Mutating a nanobody against a Vibrio peptidase-domain protein

The target is a Vibrio protein containing a peptidase C-terminal domain of the archaeal/bacterial type. The site of interest is mostly a surface of beta strands and neighbouring loops, with a mixture of hydrophobic, polar and charged side chains. The binder is a nanobody (VHH) of 117 residues.

Target sequence, possibly one domain of the protein: MKFKIAWLAMAVVLAPNALADQEENIDKESKVAPDSTISNLIVANNLAMKGVEDKDPLLLITSAKLIKLNSVEQKDREKKSEGGTKSTKQERARYDAQTLLEYAEEWSGDNDAYASLIKQVENLSTRGRIGGNAIHSDRVEAGAVDTYVVPFYGREVAEVAVIGDGDTDIDLHIYDHNGNLICEDTDATDTTYCYWVPRFDGDFIITIKNYGSVYNAYDLLTN

Starting nanobody: QVQLQESGGGLVQPGGSLRLSCAASGSILSDAHVGWYRQAPGKQREPVAISLGEDFLRYAEPVKGRFTISRDNAQNKVYLQMNSLKPEDTAVYYCWLLDLDTFERSWGQGTQVTVSS

A model of the two together, with the target as the first chain:
Amino acid sequence: MKFKIAWLAMAVVLAPNALADQEENIDKESKVAPDSTISNLIVANNLAMKGVEDKDPLLLITSAKLIKLNSVEQKDREKKSEGGTKSTKQERARYDAQTLLEYAEEWSGDNDAYASLIKQVENLSTRGRIGGNAIHSDRVEAGAVDTYVVPFYGREVAEVAVIGDGDTDIDLHIYDHNGNLICEDTDATDTTYCYWVPRFDGDFIITIKNYGSVYNAYDLLTN
Amino acid sequence: QVQLQESGGGLVQPGGSLRLSCAASGSILSDAHVGWYRQAPGKQREPVAISLGEDFLRYAEPVKGRFTISRDNAQNKVYLQMNSLKPEDTAVYYCWLLDLDTFERSWGQGTQVTVSS
């Protein structure tokens, strides 16, 4: 006859942070990427980078068109920078629509179809929805972290993008007002994008880390 | 591994003052964002004061003008000076740290503050 050892009650150790997880300001059921002004500007930047790399006029013309059709409003934002080392570099011109069309003209040869498309895009009026979508242009020093606090509405898609100058690796992290990590973009690029649906109106902490050895001149895009 | 230890809580009469302290190890405060949160009985944890670096301070509306967050980077400590205390300030107060090299968050174990006659 085998006697079983008496059951030891398993003590459940409750982590001190369990209540904080119940306060996350994100609706995790929303997973569809937006079709938005900000997402279009990310596409435009990718087309510009590939168009310059390949010297491809059609990619550059298409990028310039997207930029003209997706205008944003300048909004100065207060930031806090931590760490980093001052650096200098030859400042690279931003890929604005005018610059991209100049490259397209330079690399189009005698192709009349490209010349016609360049002219059409040159003549477009700058358009886009004014209000809601904002741009803040700044720089983050080599090895530094820039931090912003930005409010977003609950139950609406919130978007944050960072479009860097191409010179360094940039990471994006976003935390809610309770310090929960909501979204991150840590790939090896300096184009980063987060979108989510907050459960309620609130502030979010946005951190932008430059892993490079020179500064990164970036645009912070928010809706 | 970052470790946070709070101290300075206790029982105080309404209108009184307390100073909370948080000792950090495993992280350098000059490379961190820090803050104080509180949790009253039966309620969710809420932010009280956040220091983004040394100069960028945010306070919850109910504590503005009464509470002051500060830090001593040389001693690696964070403080919360609490003045004009009210019974609704009764809570467990937690120290919070975001490490800007690892982007990992850390919480202390908490210190009880009780404001009662």

Every statement about binding here comes from evaluating predicted structures, so both structures and outcomes are computed rather than measured. Residues are numbered sequentially along each chain, not by an antibody scheme. Each mutant is made from, and compared with, the template, meaning the best nanobody so far.

Mutant 1. F56D puts an aspartate in CDR2, where Phe56 rests against target Glu78 and Lys80. Predicted binding is stronger, and this mutant becomes the template. Asp56 keeps only the Lys80 contact, and binder Gln44 loses its hydrogen bond to target Glu23. A negative charge may suit the neighbourhood of the lysine better than a ring does, although no salt bridge is seen.

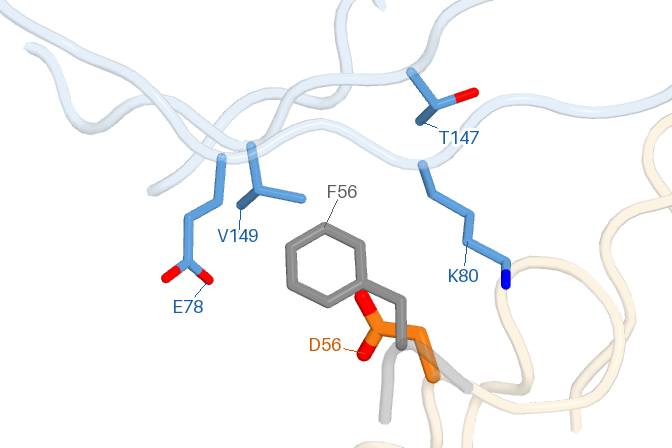
F56D beside target Glu78 and Lys80, with the old side chain in gray, the new one in orange and target residues in blue. Throughout, dashed lines are the polar contacts of just the one model drawn; the text counts only contacts that most of the models share.

Mutant 2. H33P and R105N arrive together. In CDR1, His33 touches and hydrogen-bonds to target Thr147; in CDR3, Arg105 lies against target Tyr175, Gly179 and Asn180 and hydrogen-bonds to the Gly179 backbone. The pair is computed to be highly unfavorable. The pose shifts, Pro33 hardly reaches Thr147, and Asn105 retains only the hydrogen bond. New CDR1 contacts with target Glu82 apparently cannot compensate, but either mutation could be responsible.

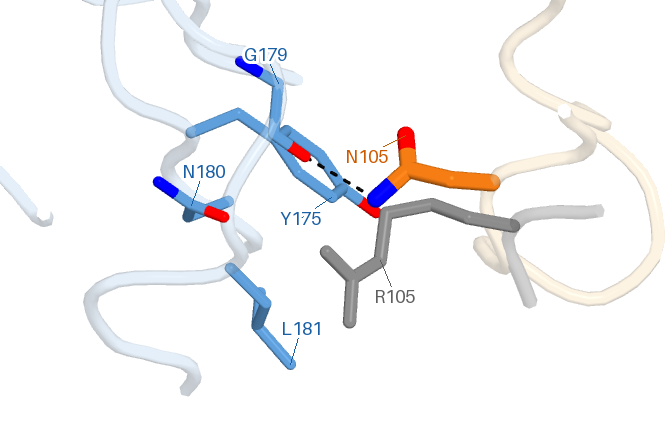
R105N with target Tyr175, Gly179 and Asn180.

Mutant 3. L100M changes a CDR3 leucine that sits against target Glu82 and Val145. Predicted binding is much weaker. The nanobody cannot be placed reliably, leaving no new contacts to interpret. Methionine is also hydrophobic, so the position may depend on leucine's compact, branched shape.

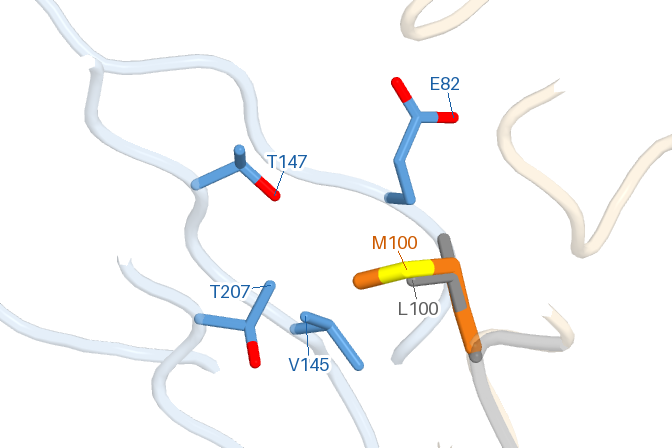
L100M laid onto the template's pose, near target Glu82 and Val145.

Mutant 4. D55E lengthens a CDR2 side chain that forms a salt bridge with target Lys80. Alongside it, F103Y adds a hydroxyl to a CDR3 residue that contacts target Val145, His173, Thr207 and Lys209, and whose backbone hydrogen-bonds to target Tyr175. Together they make predicted binding far weaker. No dependable pose emerges, so contacts cannot show which of these conservative changes is poorly tolerated.

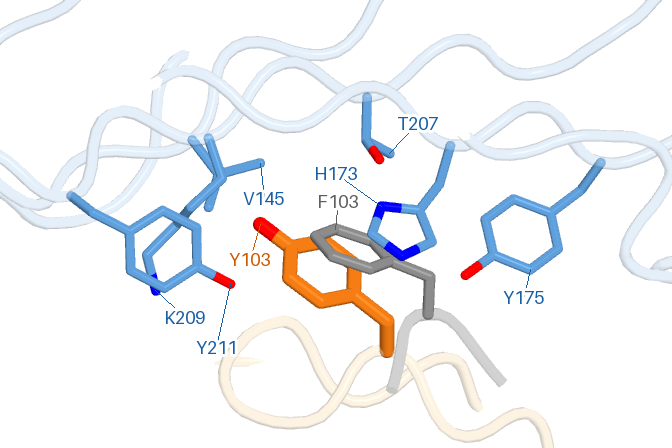
F103Y among target Val145, His173, Thr207 and Lys209.

Mutant 5. L98Y introduces an aromatic ring where Leu98 of CDR3 leans on target Tyr175. The mutation is computed to be very unfavorable. Tyr98 still meets Tyr175, as binder His33 and Trp96 now do, but the pose shifts and binder Phe103 loses its Val145 contact and its backbone hydrogen bond. The larger side chain probably disturbs the surrounding fit.

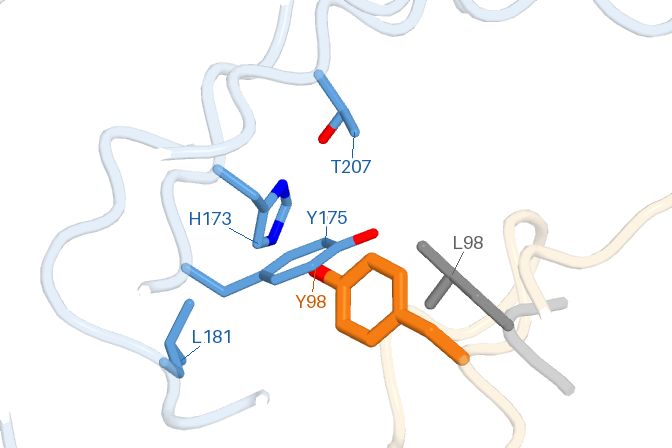
L98Y with target His173, Tyr175 and Leu181.

Mutant 6. D31L replaces a CDR1 aspartate that has no consistent contact with the target. This strengthens predicted binding, and D31L joins F56D in the template. Leu31 now lies against target Glu82. A likely explanation is that leucine can cover the nonpolar stem of the glutamate, whereas aspartate would be repelled by its charge.

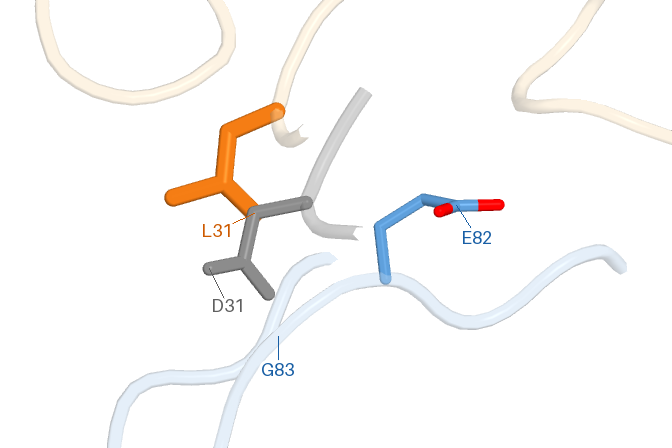
D31L next to target Glu82 and Gly83.

Mutant 7. G53R places a long, positive side chain in CDR2, where Gly53 only grazes target Glu82. Predicted binding is far weaker, and the modelled complex has no trustworthy arrangement. Despite the opposite charge nearby, there may be too little room for arginine, or the loop may need glycine's backbone freedom.

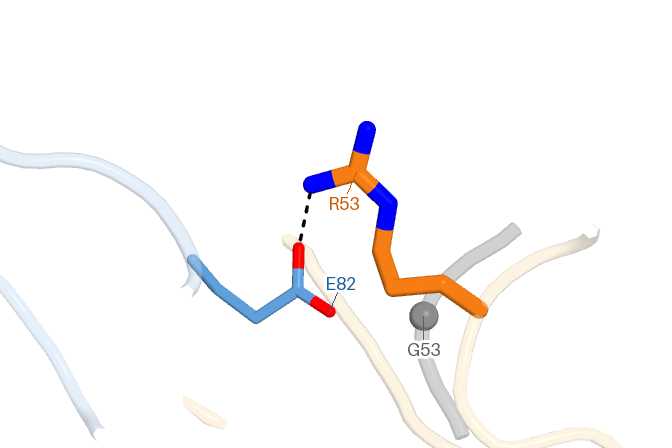
G53R with target Glu82.

Mutant 8. D55T and W96T replace the aspartate that forms a salt bridge with target Lys80 and a CDR3 tryptophan that touches target Gly179. The combination is computed to be favorable, and both mutations enter the template. Thr55 only brushes Lys80, and Thr96 makes no lasting contact. Elsewhere, binder Leu52 gains target Ile205 and the Leu100 backbone hydrogen-bonds to target Lys209, while binder Phe103 and Arg105 lose their links to Tyr175. The benefit may be indirect, through better seating of the loops, and neither mutation can be credited alone.

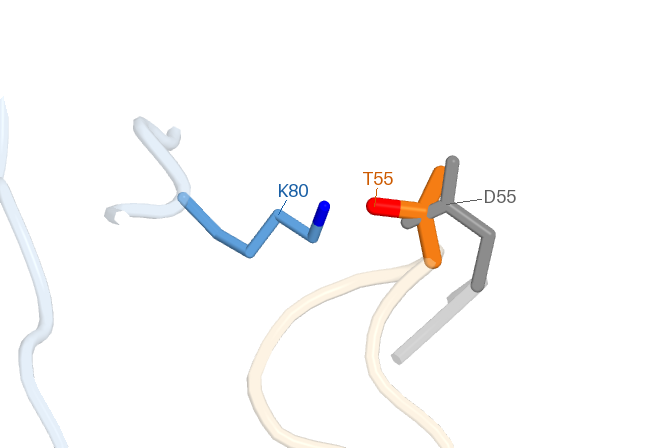
D55T with target Lys80.

Mutant 9. D56F restores the original phenylalanine where Asp56 touches target Lys80. With this reversal, predicted binding becomes much weaker. Phe56 contacts target Lys80 and Val149, binder Thr55 hydrogen-bonds to Lys80, and binder Arg58 forms a salt bridge with target Asp203, but Leu31 loses Glu82. Added contacts therefore need not help. The result agrees with mutant 1, and the charge at 56 may matter more now that Asp55 is gone.

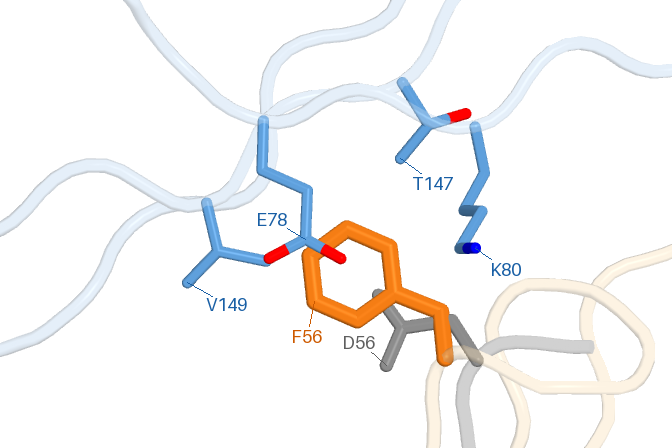
D56F near target Glu78, Lys80 and Val149.

Mutant 10. G53V adds a branched hydrophobic side chain to the glycine that skims target Glu82. The change is computed to be strongly unfavorable. Val53 reaches target Lys80 and Glu82, but binder Leu31 parts from Glu82 and binder Leu52 from Ile205. Valine seems to gain its contacts at its neighbours' expense, consistent with the crowding proposed for arginine.

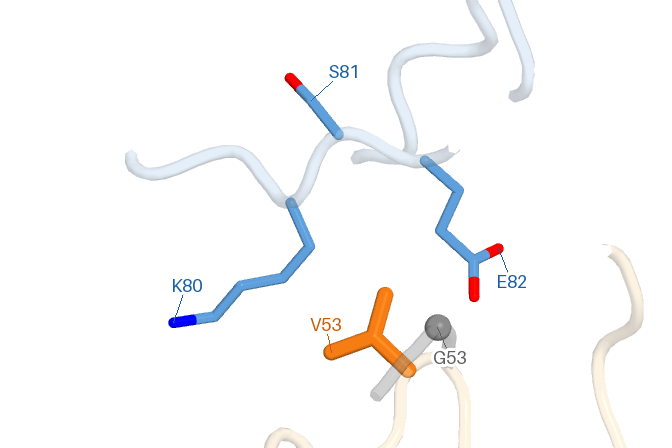
G53V alongside target Lys80, Ser81 and Glu82.

Mutant 11. L52F enlarges the CDR2 leucine resting on target Thr147 and Ile205. Predicted binding is weaker. Phe52 keeps Ile205 but trades Thr147 for target Val149, and the pose shifts, with new hydrogen bonds from the backbones of binder Gly53 and Phe103. The ring can apparently be accommodated only by moving the nanobody to a less suitable position.

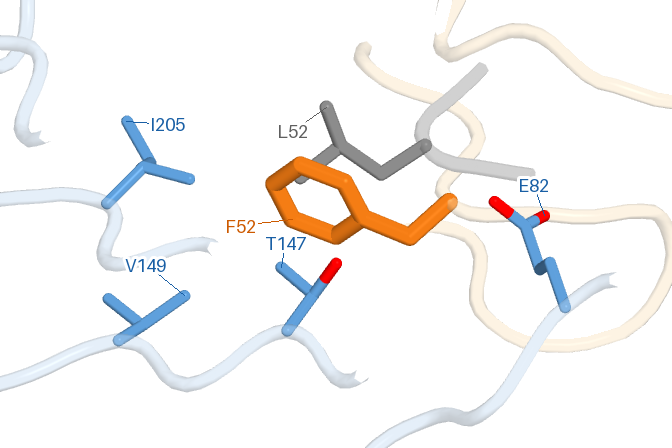
L52F with target Thr147, Val149 and Ile205.

Mutant 12. L100M is made on the current template, where Leu100 touches target Glu82 and Val145 and its backbone hydrogen-bonds to target Lys209. As before, predicted binding is much weaker. This time there is a shifted pose to examine: Met100 meets target Val145 and Thr207 but loses Glu82 and the hydrogen bond. Binder His33 and Phe103 also lose packing, suggesting that leucine's shape helps align the wider interface.

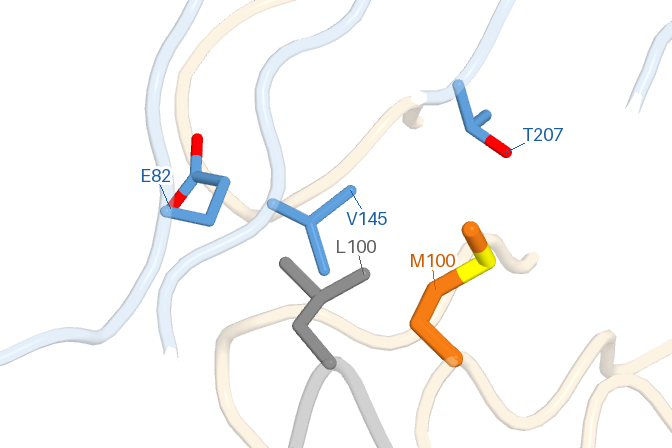
L100M among target Glu82, Val145 and Thr207.

Mutant 13. G53S and L100F alter the glycine at the edge of target Glu82 and the leucine that engages Glu82, Val145 and Lys209. This pairing is computed to be very unfavorable. Phe100 preserves the leucine's contacts, while Ser53 settles against Glu82 and binder Leu31 loses it. The resemblance to G53V makes serine a suspect, but the larger ring may contribute too.

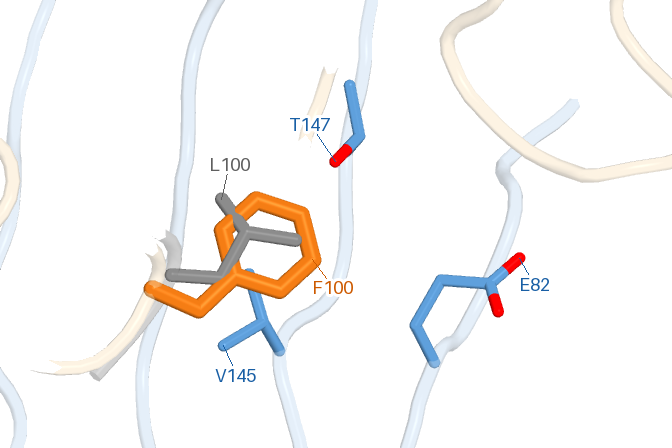
L100F with target Glu82, Val145 and Thr147.

Mutant 14. F103T substitutes a small, branched polar residue for the ring lying across target Val145, His173, Thr207 and Lys209. Far weaker predicted binding follows. The nanobody adopts a different pose, in which Thr103 touches the target's own Tyr103 and Trp107 and makes a backbone hydrogen bond to that tyrosine. The ring probably helps favor the original placement.

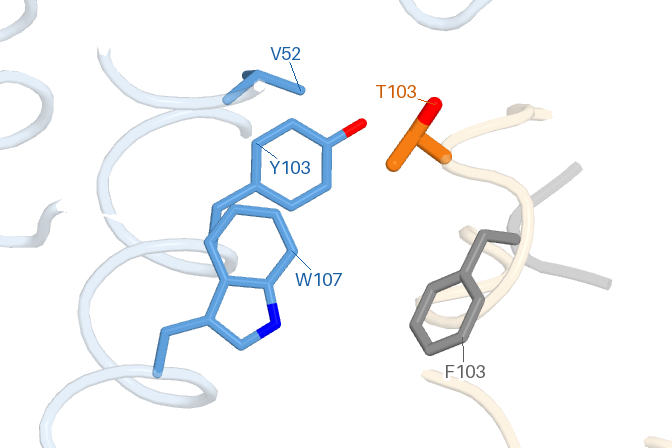
F103T with the template laid onto the mutant's pose, near target Val52, Tyr103 and Trp107.

Mutant 15. L52G removes the side chain contacting target Thr147 and Ile205, while G53N adds one where glycine lightly touches target Glu82. Predicted binding is much weaker, and the nanobody's position is too uncertain to read contacts from. Lost hydrophobic packing and crowding at position 53 are both plausible causes, but they cannot be separated here.

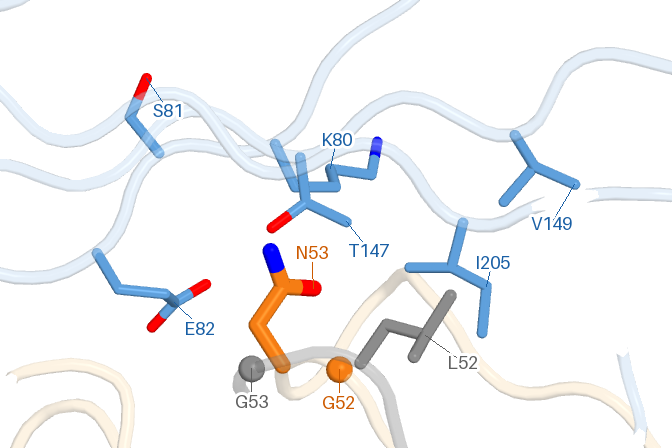
L52G and G53N laid onto the template's pose, near target Glu82, Thr147 and Ile205.

Mutant 16. F103W offers a larger ring to the target residues around Phe103, namely Val145, His173, Thr207 and Lys209. The substitution is computed to be unfavorable. Trp103 keeps all those partners and adds a hydrogen bond to target Tyr211, so the contacts do not explain the result.

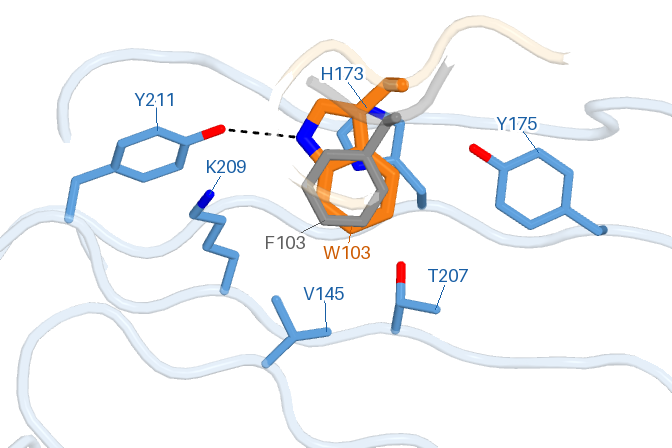
F103W with target Val145, His173, Lys209 and Tyr211.

Mutant 17. F103S replaces the same ring, with its contacts to target Val145, His173, Thr207 and Lys209, by a small polar side chain. Predicted binding is weaker. Ser103 retains only His173, while binder Asp101 gains a backbone hydrogen bond to Lys209. Lost packing is the likely cost, though it does not explain why serine is tolerated better than threonine.

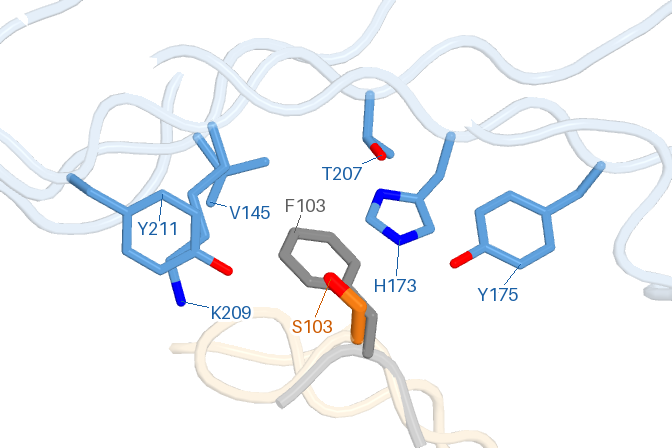
F103S with target Val145, His173, Thr207 and Lys209.

The best design overall is mutant 8, which carries D31L, D55T, F56D and W96T. Its interface is modelled with confidence, and its predicted binding is much stronger than that of the starting nanobody.

Final nanobody: QVQLQESGGGLVQPGGSLRLSCAASGSILSLAHVGWYRQAPGKQREPVAISLGETDLRYAEPVKGRFTISRDNAQNKVYLQMNSLKPEDTAVYYCTLLDLDTFERSWGQGTQVTVSS

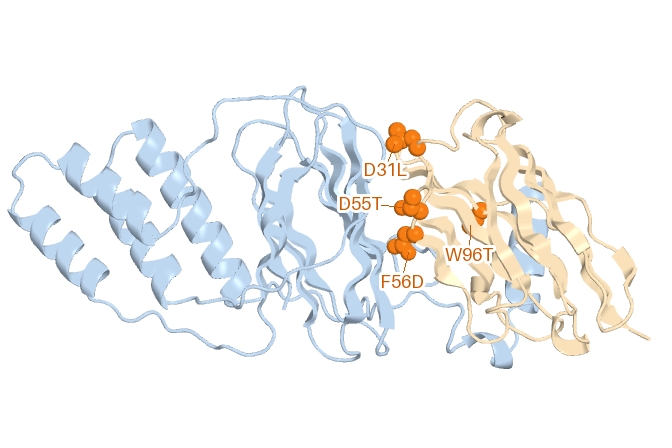
The whole final complex, with the target in pale blue, the binder in pale orange and side chains that differ from the start as orange spheres.

What the predictions favor against this target is a set of closely sized hydrophobic side chains laid across its strands. In CDR3 these are Leu98 on target Tyr175, Leu100 on target Glu82 and Val145, and Phe103 across target Val145, His173, Thr207 and Lys209. Leu52 of CDR2 covers target Thr147 and Ile205, and Leu31 of CDR1 is preferred to an aspartate beside target Glu82.

Polar residues complete the modelled interface. Near target Lys80, binder position 56 favors aspartate over phenylalanine in both backgrounds tried, and threonines at 55 and 96 are favored as a pair. The best design also keeps hydrogen bonds from binder His33 to target Thr147 and from binder Tyr37 to the target His177 backbone, along with the bond from binder Arg105 to the target Gly179 backbone and the salt bridge from binder Asp101 to target Lys209. None of these is tested in isolation.

The predictions argue against replacing binder Gly53, putting aromatic rings at 52 or 98, using methionine at 100, or making Phe103 either larger or smaller. A new contact is best judged by what happens around it, since several mutants with weaker predicted binding gain one while their neighbours lose others.